The starting design was a 115-residue nanobody that sat against the strands of its target, a DUF3168 domain-containing protein, using all three CDRs and part of its framework. Every structure and outcome below is a model's prediction, with no experimental test behind it.

Target sequence: MASIYNDIRAALENKLANTANLPTGIAYENVSFSPTTGTSYLQTNFLPTLRRPAVRGLNPQQRYDGVFVVTAYTPEGNGPAAADSLANTILEAFEATTKISYSGDETITVSIDYAERQQGFLDAPWYYVPINIGWYVYNN

Starting nanobody, numbered sequentially rather than by an antibody scheme: QVQLQESGGGLVQAGGSLRLSCAASGSISGHFMLTWYRQAPGKQREWVATMFNNGQTFYASSVEGRFTLSRDNAKNTVYLQMNSLKPEDTAVYYCNLMRRGESYWGQGTQVTVSS

Co-folded model of the target and the binder:
């Protein structure tokens, strides 16, 4: 049980970290990170919302659902184009129907159900834009 | 530096209600994400619910419809209203605040639901 969530998280985080044209600074949950003023960075949050049997029977396949939130931070005063560029890159990397294969404790495929940009806000010295990424996994 | 203090835990009968508070010692204006986790003895920590500063909320399916997040900006506090409590909700509840990439934890508050 715990290892599947660790693998799902790792799959999503690795996909993000390996996506070109994104900042290399990423604030992961429960990992020390200190942003540098004036340098764009990302924040991730992993929200495992559901576990249920996918089918009924003696050996039911399990389905896991959740949300991965990627927040893009850009320096204030750079205008919305910088944040738009990062947001678009994230949306393309996690476009609906994307499949992410990952081999951790077991091999899993994380399927992307949706990716949605949220409204951006000023939080001086930053401007930030959250992107909500819906995912699901069937555990064979 | 932000320090968090959970409160509002206690002993309650099944079907009852409690409201947990996570109070921050510093301002939580601007971007933040506040998450409640819980941990029962001998089990791994479980995600319960998350609120983003824009008001968007997410819940684990085991608590959705029974638990509700809210906030009081004047008090720098996020609340978790827990209704229709079940014995399986028994755990130490922790709040975690993530703000501008930095993460802060409270010490936890015990919730015990008797049958």
């Amino acid at each position: 049980m715990a290892s599947i969530y660790n693998d799902i998280r790792a799959a999503l985080e690795n996909k993000l970290a390996n996506t070109a044209n994104l900042p290399t600074g990423i604030a992961y949950e429960n990992v020390s990170f200190s942003p540098t003023t004036g340098t764009s960075y990302l924040q991730t949050n992993f929200l495992p919302t559901l576990r249920r049997p996918a089918v009924r029977g003696l050996n039911p396949q399990q389905r896991y659902d959740g949300v991965f939130v990627v927040t893009a931070y850009t320096p204030e005063g750079n205008g919305p184009a910088a944040a738009d560029s990062l947001a678009n890159t994230i949306l393309e990397a996690f476009e609906a129907t994307t499949k992410i294969s990952y081999s951790g404790d077991e091999t899993i495929t994380v399927s992307i159900d949706y990716a949605e940009r949220q409204q951006g806000f000023l939080d001086a010295p930053w401007y930030y834009v959250p992107i909500n990424i819906g995912w699901y996994v069937y555990n064979n | 530096q932000v320090q968090l203090q959970e409160s509002g835990g206690g002993l309650v009968q099944a079907g009852g209600s409690l409201r947990l508070s996570c109070a921050a010692s510093g301002s939580i204006s601007g971007h933040f994400m506040l998450t409640w986790y819980r941990q029962a003895p001998g089990k791994q920590r479980e995600w319960v619910a998350t609120m983003f500063n824009n008001g968007q909320t997410f819940y684990a399916s085991s608590v959705e419809g029974r638990f509700t997040l809210s906030r009081d900006n004047a008090k720098n506090t996020v609340y978790l209203q827990m209704n229709s409590l079940k014995p399986e909700d028994t755990a130490v509840y922790y709040c975690n605040l993530m703000r501008r990439g930095e993460s802060y934890w409270g010490q936890g508050t015990q919730v015990t639901v008797s049958s």

In CDR1, His31 lay against target Thr71 and Tyr128 and hydrogen-bonded to target Tyr73 and Asp123. The binder's Trp47, Thr50, Phe52 and Phe58 gathered around target Leu47. In CDR3, Met98 rested on target Ala27, Glu29 and Gln43.

The first step changed Arg99 to His, Arg100 to Ser and Glu102 to Arg, and the binder was expected to bind less tightly. Arg100 had formed a salt bridge with target Asp123 and leaned on target Trp126, and serine lacks the charge and reach for that. The variant could not be placed reliably, so no single substitution could be blamed.

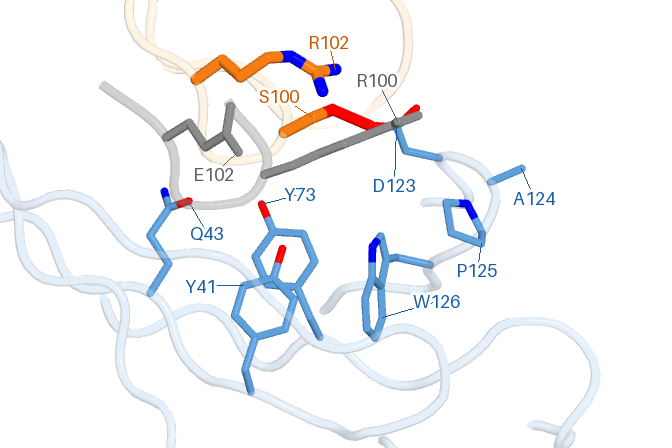
Arg100 to Ser and Glu102 to Arg near target Tyr41, Asp123 and Trp126, with old side chains gray, new ones orange and target residues blue. Here and below, any dashes link polar atoms that lie close in one sampled model; a bond that most other predictions lack is treated as absent in the text.

Changing Asn96 to Ser, Gly101 to Pro and Glu102 to Asn instead was predicted to impair recognition. The Gly101 backbone had hydrogen-bonded to target Gln43, and Glu102 had touched target Pro35. Proline may have distorted the loop, but there was no trustworthy pose to check.

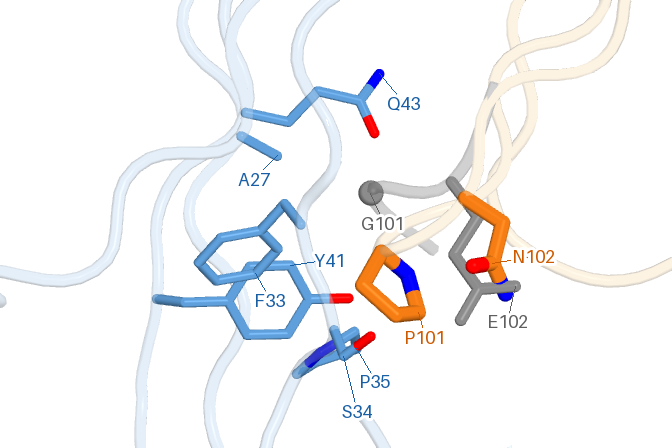
Gly101 to Pro and Glu102 to Asn, laid onto the earlier pose near target Pro35 and Gln43.

The Asn54 to Tyr variant bound more strongly than the start in the model. Asparagine had made no lasting contact, whereas the ring lay against target Phe121, Tyr128 and Pro130. Covering that nonpolar patch apparently outweighed the loss of backbone hydrogen bonds from binder Arg100 and Gly101. This became the best design so far.

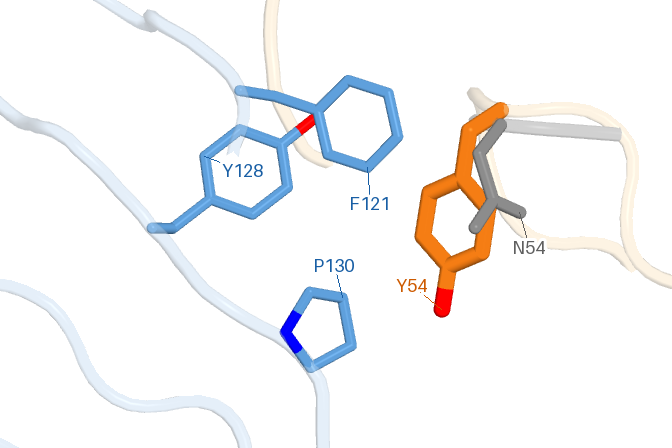
Asn54 to Tyr beside target Phe121, Tyr128 and Pro130.

Built into that design, Phe58 to Ile loosened predicted binding. Phenylalanine had covered target Leu47 and Val67, which the smaller, branched isoleucine only grazed. The binder also shifted, and His31 lost its bonds to target Tyr73 and Asp123.

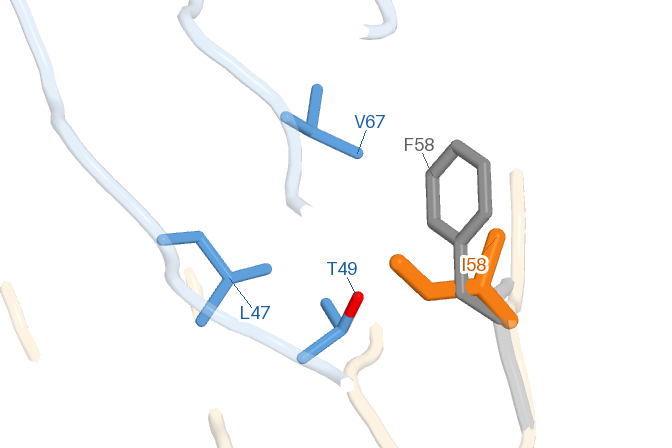
Phe58 to Ile near target Leu47, Thr49 and Val67, with the old binder laid onto the new pose.

With Tyr54 to Arg and Phe58 to Leu, the binder was expected to bind more tightly. Arg54 kept only the contact with target Phe121, and Leu58 merely brushed target Leu47 and Val67, so local contacts did not explain the gain. Elsewhere, Phe52 settled onto target Leu47 and the Arg100 backbone bonded to target Tyr41 and Tyr73, which may have helped. Both substitutions were carried forward.

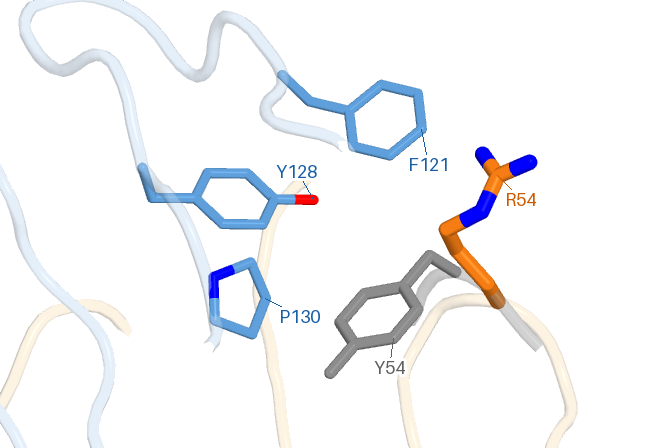
Tyr54 to Arg beside target Phe121, Tyr128 and Pro130.

When Met98 was changed to Arg, computed recognition deteriorated sharply. Arginine still lay against target Glu29 and Gln43 and added hydrogen bonds to the backbone of target Ala27 and Thr44. The contacts looked favorable, but perhaps they did not repay the cost of taking a charge out of water.

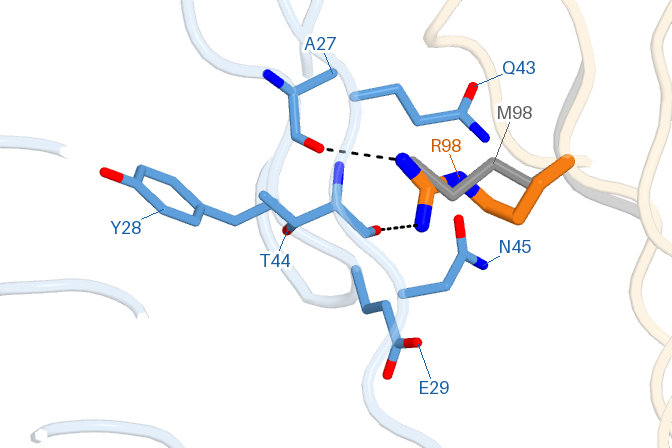
Met98 to Arg among target Ala27, Glu29, Gln43 and Thr44.

A variant combining His31 to Tyr, Arg54 to Tyr and Met98 to Arg was modelled to bind far more weakly. Arg98 formed a salt bridge with target Glu29, and Tyr54 spread over target Gln118, Phe121 and Pro130. Tyr31, however, kept none of histidine's contacts, one possible contributor to the drop.

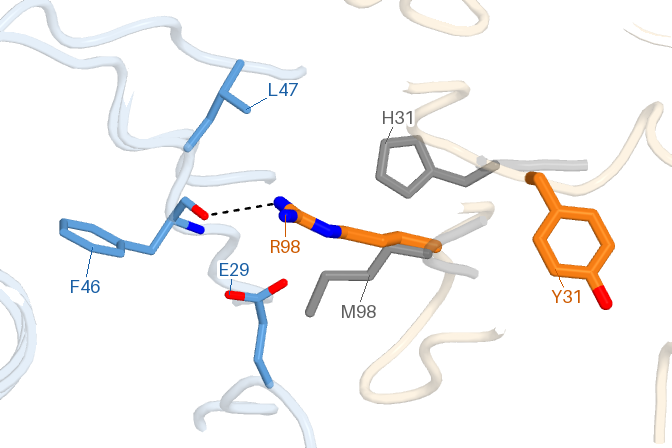
Met98 to Arg and His31 to Tyr, overlaid in the new pose with target Glu29, Phe46 and Leu47.

Introduced into the best design so far, Gln56 to Ile greatly loosened predicted binding. Gln56 had no persistent contact in that design and the variant had no dependable pose, so the contacts left this unexplained.

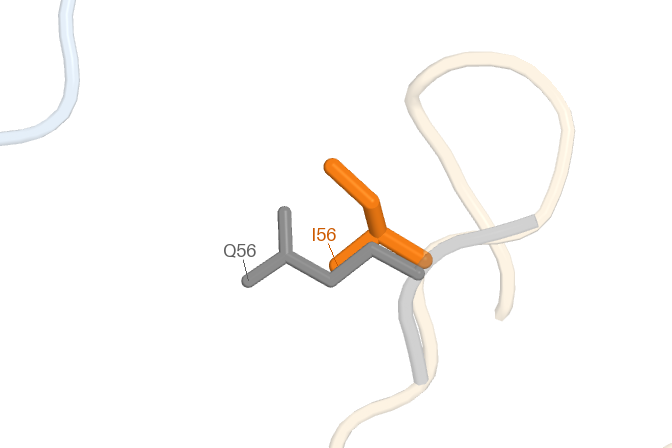
Gln56 to Ile, with no target residue close enough to draw.

With Arg54 to Asn and Leu58 to Tyr, the binder was expected to bind much less tightly. No reliable pose emerged. Asparagine probably fell short of target Phe121, as it had at the start, and the effect of tyrosine near target Leu47 could not be separated out.

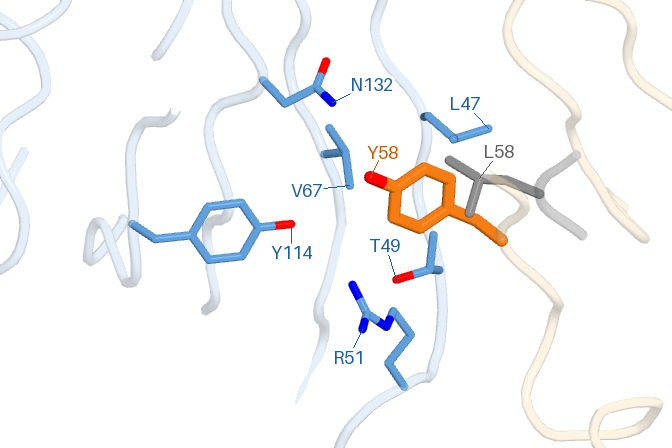
Leu58 to Tyr near target Leu47, Thr49 and Val67.

When Arg54 to Tyr was paired with Met98 to Arg, predicted recognition declined. Tyr54 added contacts with target Gln118, Pro130 and Asn132, and Arg98 again bonded to the backbone of target Ala27 and Thr44. Meanwhile His31 lost its hydrogen bonds to target Tyr73 and Asp123, possibly offsetting those gains.

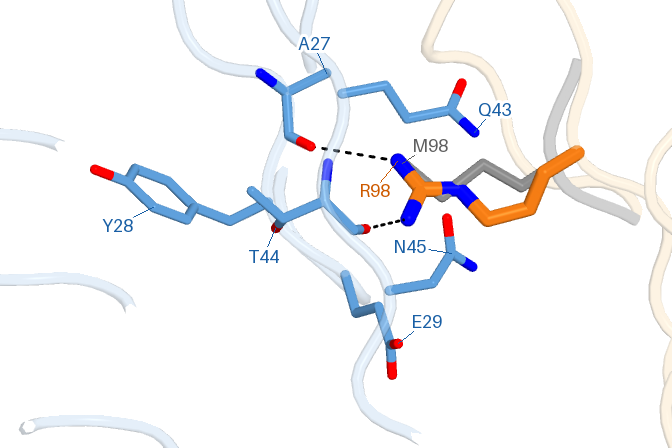
Met98 to Arg beside target Ala27, Gln43 and Thr44.

The variant carrying only Arg54 to Tyr bound far more weakly in the model. The ring touched target Pro130 as well as Phe121, but Phe52 came off target Leu47 and Arg100 lost its bond to target Tyr73. Alongside Leu58, arginine therefore seemed to suit the wider interface better. This substitution and Met98 to Arg had each cost more alone than together, so their effects were not additive.

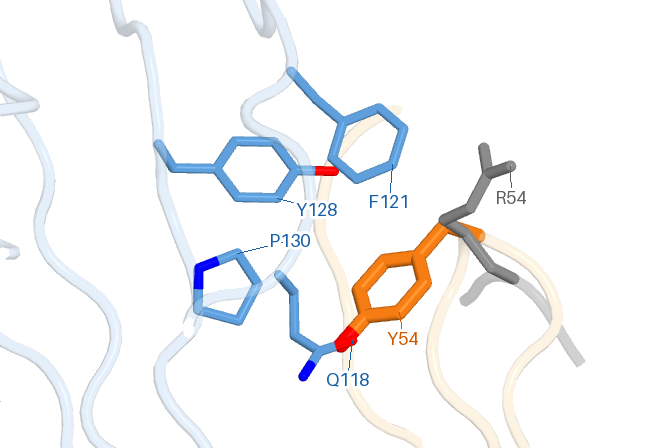
Arg54 to Tyr near target Gln118, Phe121 and Pro130.

Engineered into the best design so far, Asn53 to Gly weakened computed binding severely. It removed the side chain that had hydrogen-bonded to target Tyr128, and the variant could not be placed with confidence. That bond may have mattered in this arrangement of the loops.

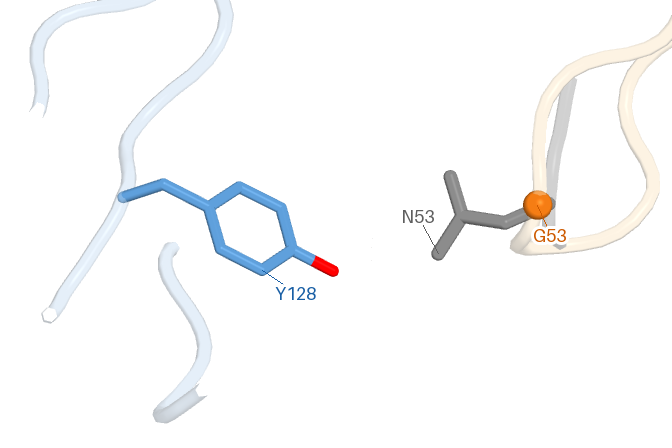
Asn53 to Gly beside target Tyr128.

With His31 to Tyr alone, the binder was expected to bind less tightly. The larger ring left target Thr71 and Tyr73 for a site around target Val69, Phe121 and Pro130, hydrogen-bonding to target Asn132. The binder shifted and Trp47 came off target Leu47, so the new contacts apparently did not make up for the old.

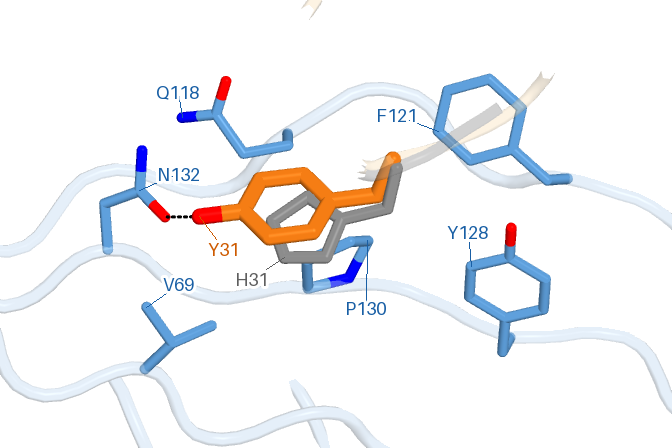
His31 to Tyr, overlaid in the new pose near target Val69, Phe121, Pro130 and Asn132.

When His31 to Phe, Asn53 to Gly and Met98 to Gln were made together, predicted recognition improved. In a shifted pose, Phe31 nestled among target Asn45, Val69, Thr71, Tyr128 and Pro130, while its backbone bonded to target Gln43 and Tyr73. Gln98 traded methionine's packing for hydrogen bonds to target Asn45 and the backbone of target Phe46.

Gly53 made no stable contact, but the binder's Gly30 backbone now bonded to target Asp123 and Tyr128, which may explain why Asn53 had become dispensable. The gain belonged to the three substitutions as a set, and all were kept.

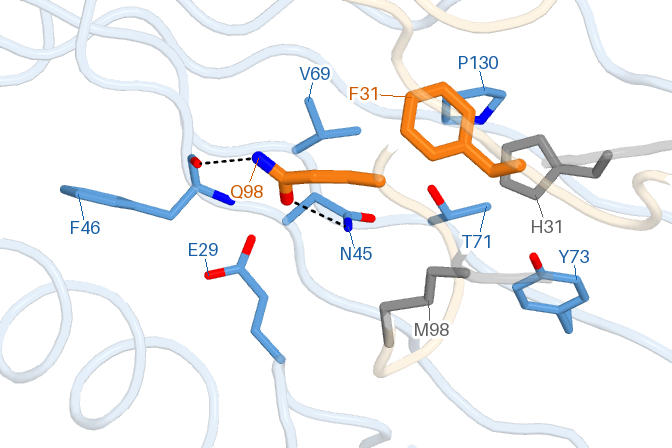
His31 to Phe and Met98 to Gln among target Asn45, Phe46, Val69, Thr71 and Tyr73.

Made from this new design, the Phe31 to Trp variant was computed to bind far more weakly. The bulkier indole probably did not fit where phenylalanine had sat among target Val69, Thr71 and Pro130, although no credible pose was available to confirm it.

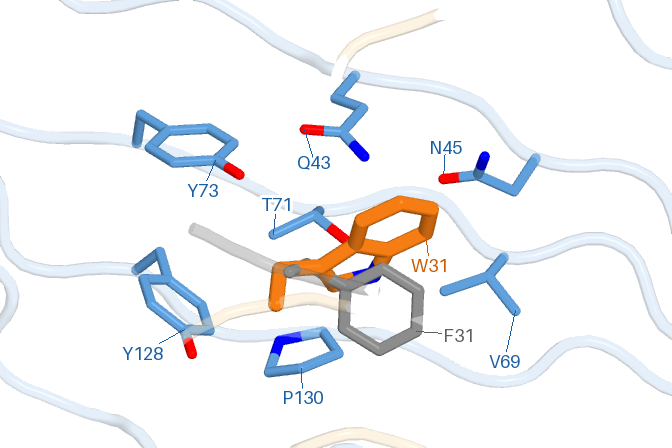
Phe31 to Trp, laid onto the earlier pose near target Val69, Thr71, Tyr128 and Pro130.

Added to the best design so far, Phe31 to Tyr, Phe32 to Gly and Gln98 to Arg left predicted binding about the same. The pose moved and position 31 lost its packing, though the backbones of Tyr31 and the previously unengaged position 32 bonded to target Tyr128. Arg98 reached the backbone of target Ala27 and Thr44 and lay along target Glu29, Gln43 and Asn45. Gains and losses seemingly cancelled, and these substitutions were not kept.

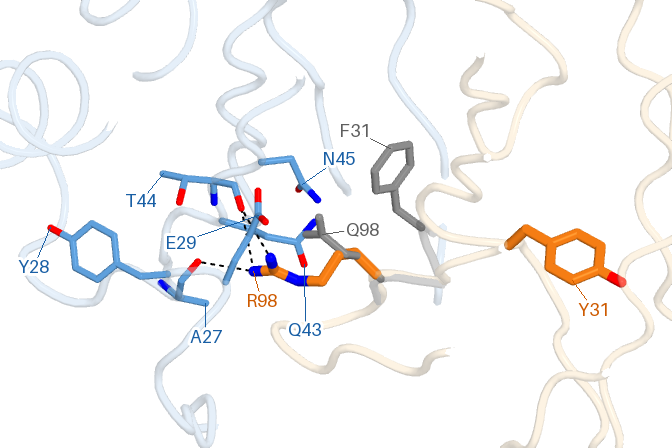
Phe31 to Tyr and Gln98 to Arg, overlaid in the new pose with target Ala27, Glu29, Gln43 and Thr44.

The best design overall carried His31 to Phe, Asn53 to Gly, Asn54 to Arg, Phe58 to Leu and Met98 to Gln. It was predicted to bind far better than the start, with a confidently modelled interface.

Final nanobody: QVQLQESGGGLVQAGGSLRLSCAASGSISGFFMLTWYRQAPGKQREWVATMFGRGQTLYASSVEGRFTLSRDNAKNTVYLQMNSLKPEDTAVYYCNLQRRGESYWGQGTQVTVSS

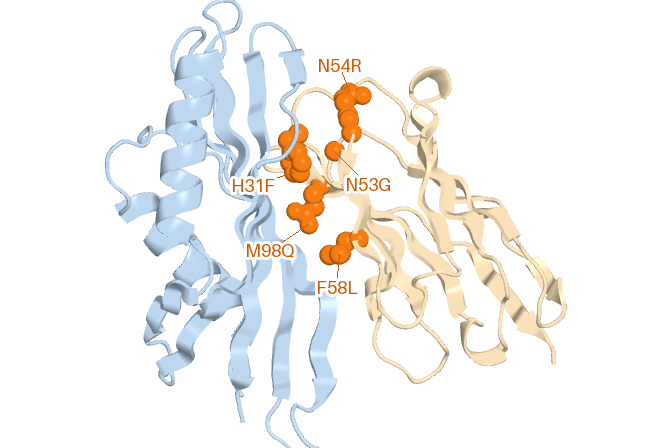
The final complex, with the target pale blue, the binder pale orange and side chains that differ from the start as orange spheres.

For this target, the predictions favored a binder with a plain aromatic ring at position 31, seated among target Val69, Thr71, Tyr128 and Pro130 and flanked by backbone hydrogen bonds. That phenylalanine came as a package with glycine at 53 and a neutral amide at 98 facing target Asn45. Arginine was preferred at 54, against target Phe121, at least with leucine at 58. Binder Met33, Thr50 and Phe52 covered target Leu47, Gln56 offered a polar partner to target Asn132, and the long Arg100 side chain lay along target Pro35 and Tyr41.

The predictions disfavored tryptophan at 31, isoleucine at 56 or 58, and both multiple substitutions tried around the CDR3 tip. Tyrosine at 31, glycine at 53 and arginine at 98 each hurt alone but were tolerated in certain combinations that shifted the pose, so they are best judged together with the changes that accompany them.